Side-chain swaps in a minibinder against a putative pyridoxamine 5'-phosphate oxidase domain protein

Target sequence: MDETPTARLGAGKYLLITSYRRNGTGVDTPVWVVADGDALGVWTVADSWKVKRIRNRSDVRIAPCDVRGNPLGEAVEATAEICDAATTARYRRLIARKYGLVGRLTLLGSRLRRGTEGTVGIRLTPKAARSA

Starting binder, 70 residues: SRAAVLLDVARKIEEKGREIKATFERLAPILARLGGTEEEFRELGEANYLEYQQAAQDVVDEPIKKGELN

Here is the predicted structure of the unmutated complex.
Amino acid sequence: MDETPTARLGAGKYLLITSYRRNGTGVDTPVWVVADGDALGVWTVADSWKVKRIRNRSDVRIAPCDVRGNPLGEAVEATAEICDAATTARYRRLIARKYGLVGRLTLLGSRLRRGTEGTVGIRLTPKAARSA
Amino acid sequence: SRAAVLLDVARKIEEKGREIKATFERLAPILARLGGTEEEFRELGEANYLEYQQAAQDVVDEPIKKGELN
């Protein structure tokens, strides 16, 4: 009945992340998502503009979405953190578990094309879930 | 101009992703008879599409950032 923002946002296949350019313009990127306790995990290409935007400005907006990025539910504000290697490796295992064969093939393909260090995790903490 | 070329490249990358996704969707019933399921092949097309879409975004962001900095 009561579903936390994290449970709702991690339940679907895709998450829409809005990260922001220096001029404040939002850029919407649909990504795979995994649960990470009271947070959410994302695995992505390390050398990408979404990662650069998040390093520059850690506040983001997140919503459940379809593969094309059409929102399927209410957006929430969140804080994004770029993860260390250990957490990124844990997110790869969670991706393999959640997305099955497709996830494992995608992880393999990414490893062959970019190496292990060519990808990075992002931890997303909804701001409402961080009440003091 | 460089910006116009990069926008055209980004459009073509995204279009290619859509074509590959559609191909997986069309072939999924046939491929599933060789192993796996139709949903798995459709999802593989979707995973591929996400990668193309993100690559297209990165191509567009390069000229926007340089315009803002230069």

The target was a protein containing a putative pyridoxamine 5'-phosphate oxidase domain. Its site combined nonpolar patches (Y14, P30 and W32; W49; L101, V102 and L105) with many positive side chains, among them K13, R21, K50, R53, R113 and R114. The starting binder met this surface mainly through helix 2, whose acidic residues formed salt bridges while its glutamines hydrogen-bonded to the backbone of a target strand.

Every structure and binding outcome described here was computed, and none was measured. Each variant was made from the best design so far, called the current lead, and compared with it. All swaps were in the binder.

1. Applied to the starting design, E14R+E51Q was predicted to disfavor binding. Binder E14 had made no steady contact, whereas E51 had formed salt bridges with target R113 and R114. The variant could not be placed reliably on the target, so its contacts were unknown. Loss of the charge at position 51 was a plausible cause, although the two swaps were not separated.

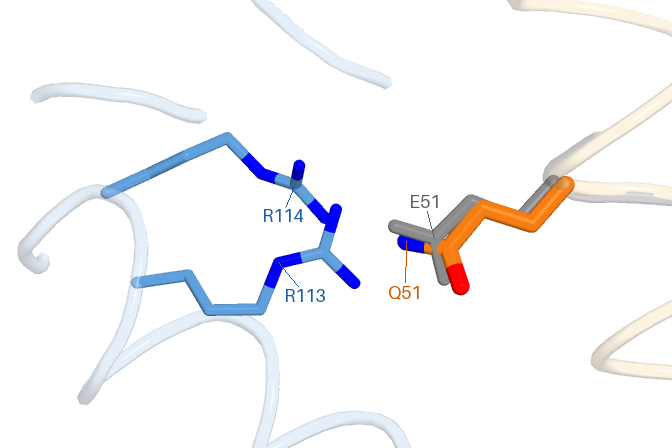
E51Q near target R113 and R114, with the variant overlaid on the earlier pose, the old side chain in gray, the new one in orange and target residues in blue. Only one of the repeated predictions is pictured each time, with dashes for its possible hydrogen bonds; some don't hold up in repeat predictions, and the text doesn't count them.

2. The prediction was that E68S left binding essentially unchanged. This loop position made no steady contact as either glutamate or serine. Binder Y49 gained a contact with target V67, without evident benefit, and the starting design remained the current lead.

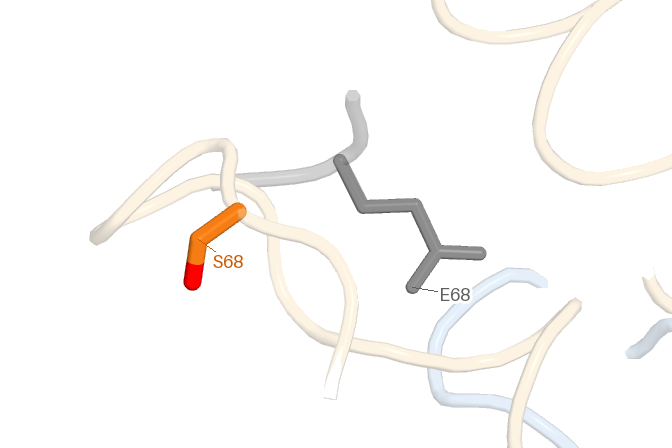
E68S, with the old binder overlaid on the new pose and no target residue near enough to draw.

3. The E51Q+D58M variant's modelled binding fell far short of the current lead's. Besides again neutralizing E51, it replaced D58 on helix 2, which had rested against target S48 and W49 and hydrogen-bonded to the W49 backbone. Methionine is a poor substitute in such a bond, so two polar anchors may have been lost together. No dependable pose emerged to confirm this.

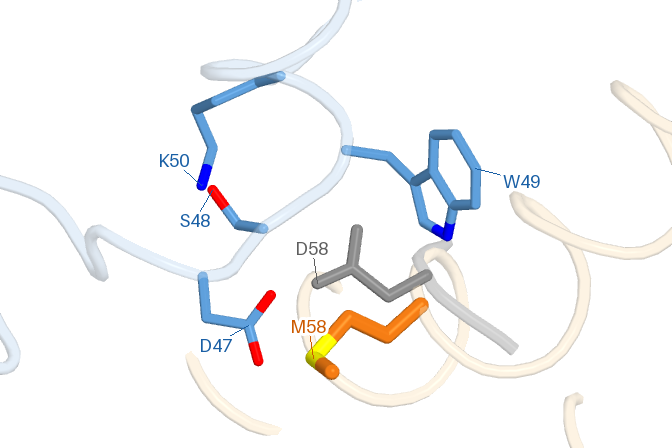
D58M near target D47, S48, W49 and K50, with the variant overlaid on the earlier pose.

4. In the E38D variant, predicted binding was far stronger than in the current lead. Neither acid at this helix 2 position made steady contact with the target. The gains appeared on helix 1, where binder E19 formed a salt bridge with target R113, binder T23 leaned against the same arginine, and binder L27 met target G109. The shorter side chain may have altered how the helices sat, but the contacts did not reveal how. This variant became the current lead.

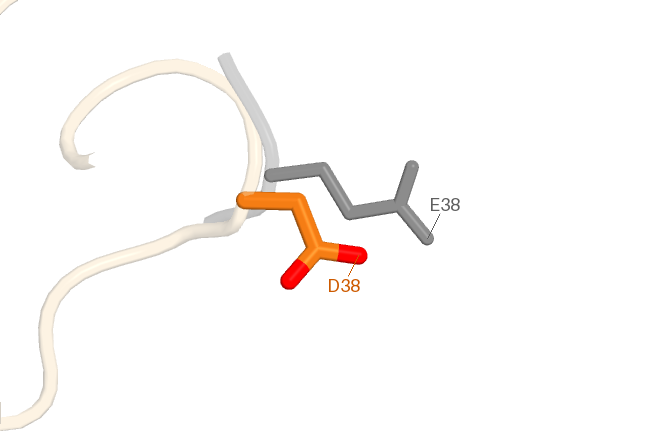
E38D, with no target residue near enough to draw.

5. Applied to the current lead, L31I disfavored binding in the model. On helix 1, isoleucine touched target L101 and L105 just as leucine had, yet the newly gained contacts of binder E19, T23 and L27 disappeared. Isoleucine branches closer to the backbone, which may have nudged the helix out of position.

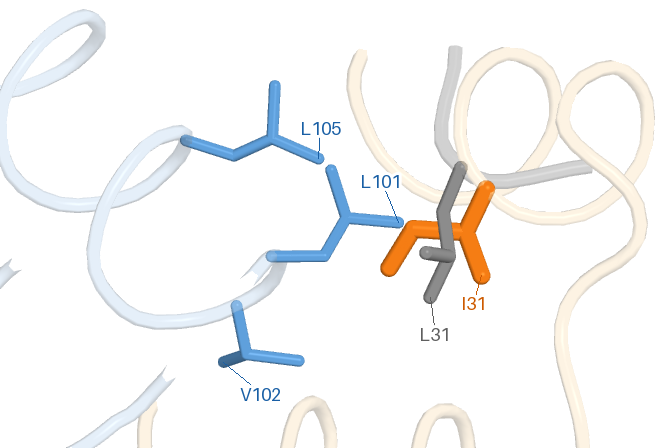
L31I beside target L101, V102 and L105.

6. The calculation indicated that E51K greatly weakened binding. A positive side chain replaced the glutamate that had paired with target R113 and R114, and no reliable pose was found. Lost salt bridges and added repulsion were the likely explanation. This single swap, in line with both variants containing E51Q, pointed to a need for negative charge here.

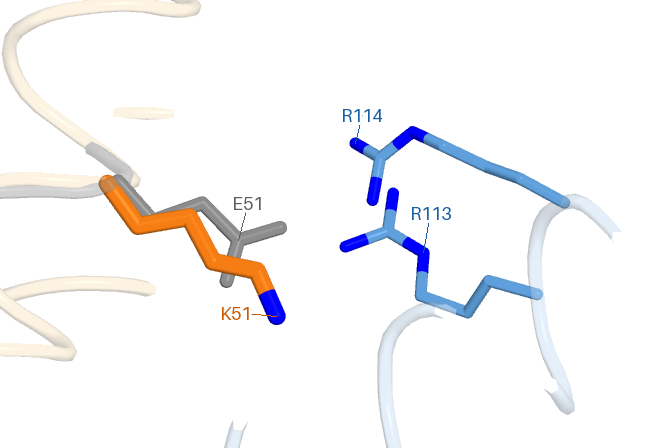
E51K with target R113 and R114.

7. The I20E+I64W variant's predicted binding paralleled the current lead's. On helix 1, I20 had only grazed target R113, whereas E20 formed a salt bridge with it, and binder T23 added a hydrogen bond to it. On helix 2, W64 lay against target R21 as I64 had. The extra contacts brought no net gain, perhaps because the swaps offset each other, and neither was kept.

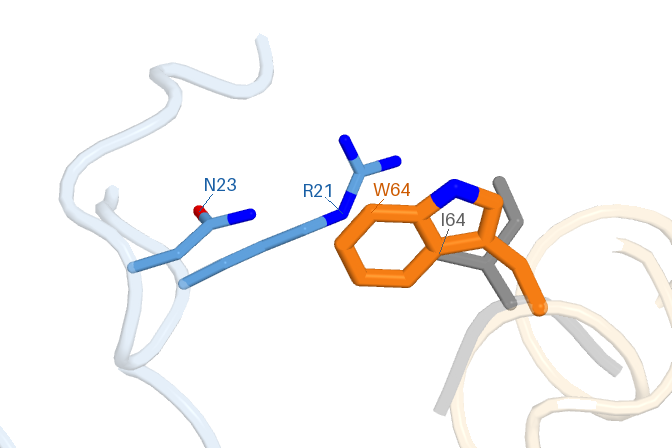
I64W beside target R21 and N23.

8. In the E40I variant, computed binding was far weaker than in the current lead. E40, on helix 2, had rested against target V102, which isoleucine hardly reached. Binder E19, L27 and I30 also lost their respective contacts with target R113, G109 and L105. A nonpolar neighbor might seem to invite isoleucine, but glutamate's longer reach apparently suited the gap better.

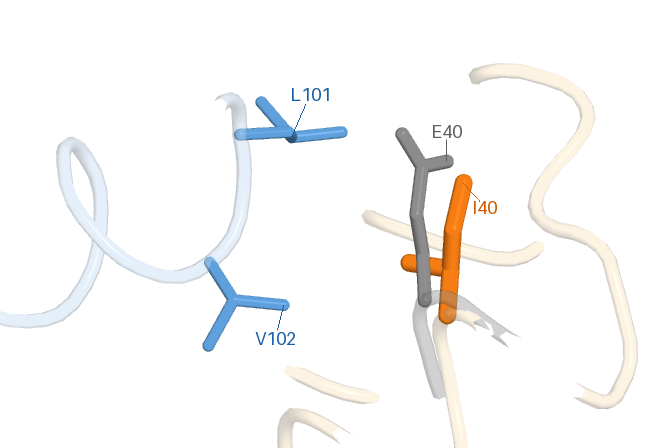
E40I near target L101 and V102.

9. Applied to the current lead, L44Y+D58P was predicted to disfavor binding strongly. Binder Y44 kept leucine's contact with target V102 and also reached L105, while binder P58 stayed against target S48 and W49, with a backbone hydrogen bond to the latter. Helix 1 traded some contacts for others, and binder Q57 lost target V27. Proline could have distorted helix 2, or tyrosine could have crowded the interface; their effects were not separable.

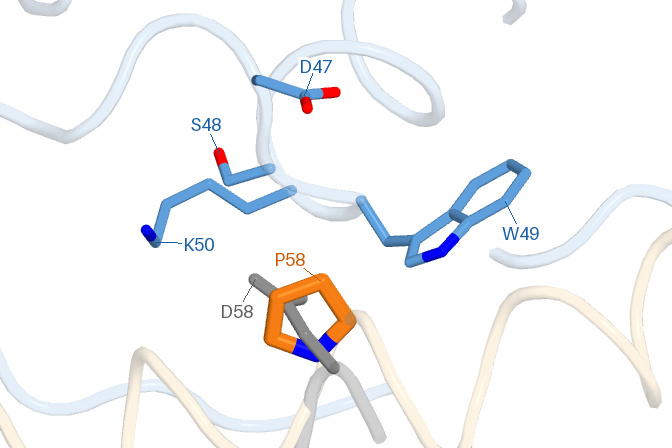
D58P beside target D47, S48, W49 and K50.

10. The prediction was that A3E+T23E strengthened binding. Both swaps lay on helix 1, where position 3 made no steady contact before or after. T23 had simply rested against target R113; E23 added a salt bridge to it and touched target G109, taking over partners that binder E19 and L27 now lost. Binder R26 also came near the like-charged target R113. T23E seemed the likelier contributor but was never tested alone, and both swaps entered the current lead.

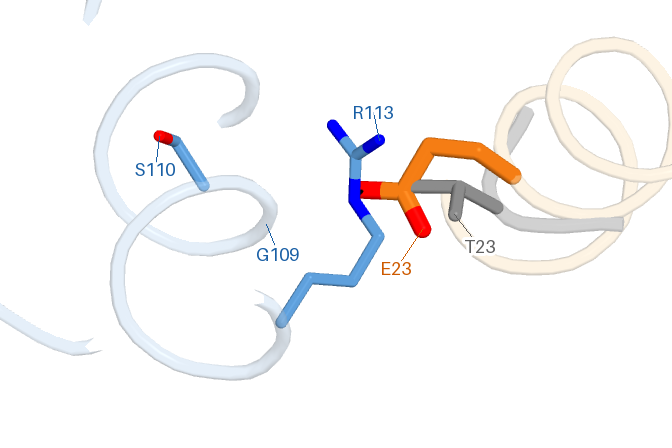
T23E beside target G109, S110 and R113.

11. The L44V variant greatly underperformed the current lead in modelled binding. Valine still touched target V102, and binder E46 settled against target Y14, but binder E23 and Q57 lost their packing with target R113 and V27, respectively. Valine is shorter than leucine and less comfortable in a helix. Together with the variant containing L44Y, this suggested a position sensitive to size and shape.

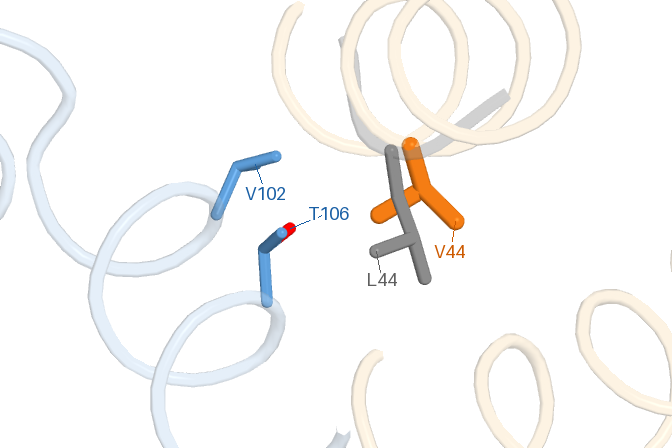
L44V near target V102 and T106.

12. In the L50T+Q57K variant, expected binding was far weaker than in the current lead. In the middle of helix 2, L50 had nestled among target Y14, P30, V31 and W32. Binder Q57 had touched target V27 and hydrogen-bonded to T29 and the D28 backbone. The new pose was too uncertain to interpret, but threonine offered less nonpolar surface, and a lysine side chain could not accept hydrogen bonds as glutamine had been able to.

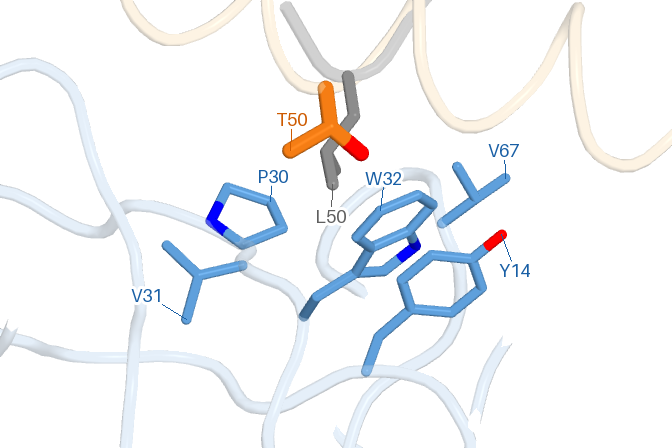
L50T near target Y14, P30, V31, W32 and V67, with the variant overlaid on the earlier pose.

13. Applied to the current lead, L27I+E40D was computed to disfavor binding. Binder L27 had only brushed target L105, T106 and G109, whereas I27 sat against L105. Binder E40 had by now been resting on both target L101 and V102, and D40 scarcely reached either. As with E40I, a shorter side chain may have been the problem, although L27I could have contributed.

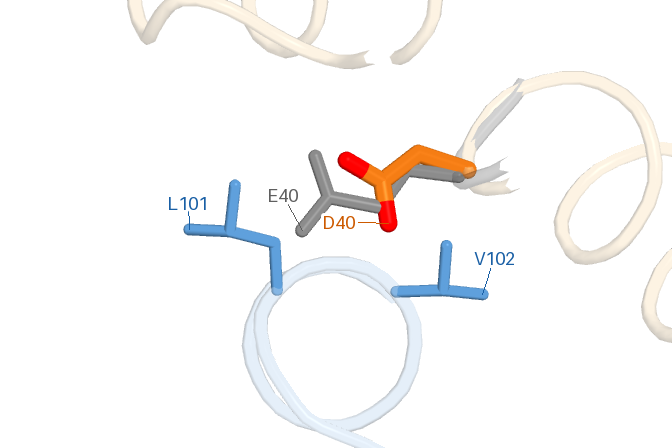
E40D near target L101 and V102.

14. The model indicated that K65E strengthened binding. Near the end of helix 2, lysine had lain against target W49. Glutamate kept that contact and also reached target R21, forming a salt bridge, while binder E62 gained packing against W49. Reversing the charge probably suited this arginine-bearing part of the site, and the variant became the current lead.

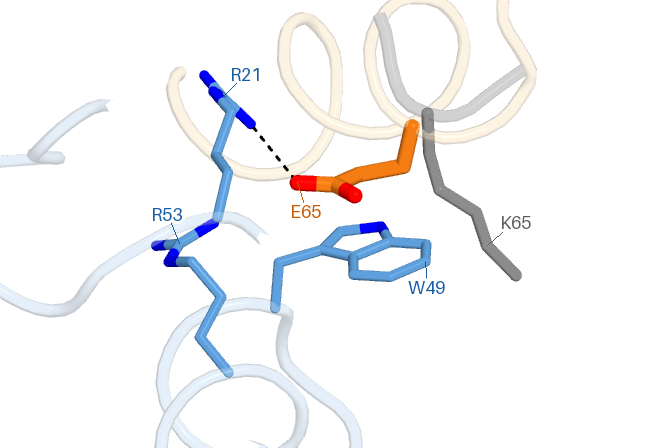
K65E beside target R21, W49 and R53.

15. The L50P variant's predicted binding fell far below the current lead's. Proline retained target Y14 and P30 and picked up V67, but lost V31 and W32. Binder Q57 also lost its hydrogen bonds to target D28 and T29. Like threonine, proline probably filled the patch poorly, and it may also have bent the helix.

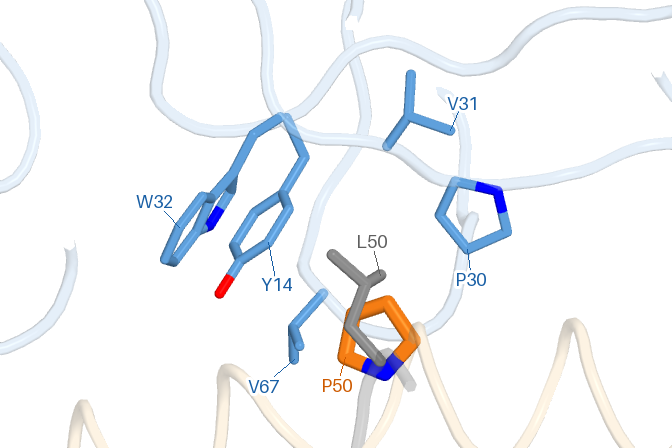
L50P beside target Y14, P30, V31, W32 and V67.

16. In the E46S variant, modelled binding was about as strong as in the current lead. On helix 2, E46 had formed a salt bridge with target K13 and a hydrogen bond with Y14; serine only skimmed target Y14 and V67. Binder E65 gained a salt bridge with target R53, while binder Q54 lost its hydrogen bond to target K50. E46 may have been dispensable because binder E43 also paired with K13. The swap was not kept.

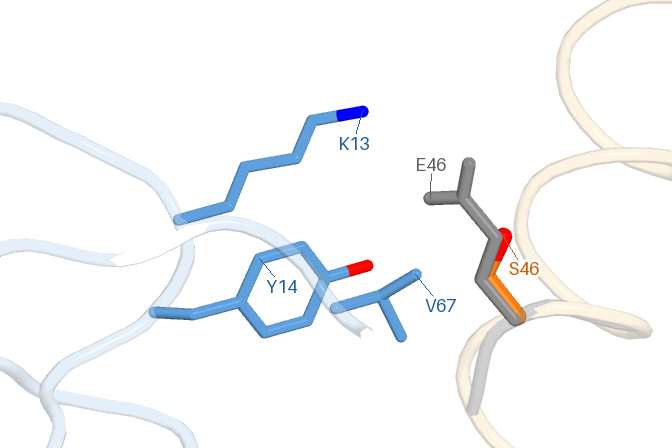
E46S near target K13, Y14 and V67.

The best design overall was variant 14, which carried A3E+T23E+E38D+K65E. It was predicted to bind far better than the starting design, and its interface was modelled with confidence.

Final sequence: SREAVLLDVARKIEEKGREIKAEFERLAPILARLGGTDEEFRELGEANYLEYQQAAQDVVDEPIEKGELN

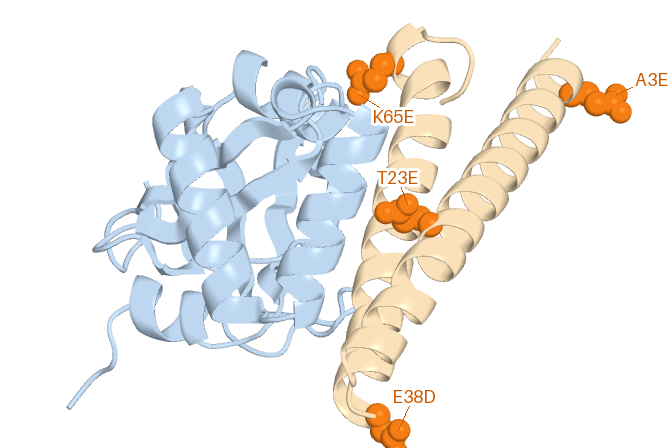
The final complex, with the target in pale blue, the binder in pale orange and the side chains that differ from the start as orange spheres.

The predictions for this target favored an acidic binder with closely fitted nonpolar contacts. On helix 2, they favored leucine at position 50, against target Y14, P30, V31 and W32, and at position 44, against target V102, supported by the long side chain of binder E40. Binder Q54, Q57 and D58 supplied hydrogen bonds to the target backbone, although none was tested alone. On helix 1, I30, L31 and L34 covered target L101 and L105, with leucine preferred to isoleucine at position 31. Aspartate was strongly preferred to glutamate at position 38, despite making no steady contact.

Around these contacts, the predictions favored glutamates facing arginines: binder E51 toward target R113 and R114, binder E65 toward target R21, and probably binder E23 toward target R113. Not every salt bridge mattered, as E46S suggested. The changes to avoid were removing or reversing the charge at position 51, shortening the side chains at positions 40, 44 and 50, and putting proline into the binding face of helix 2.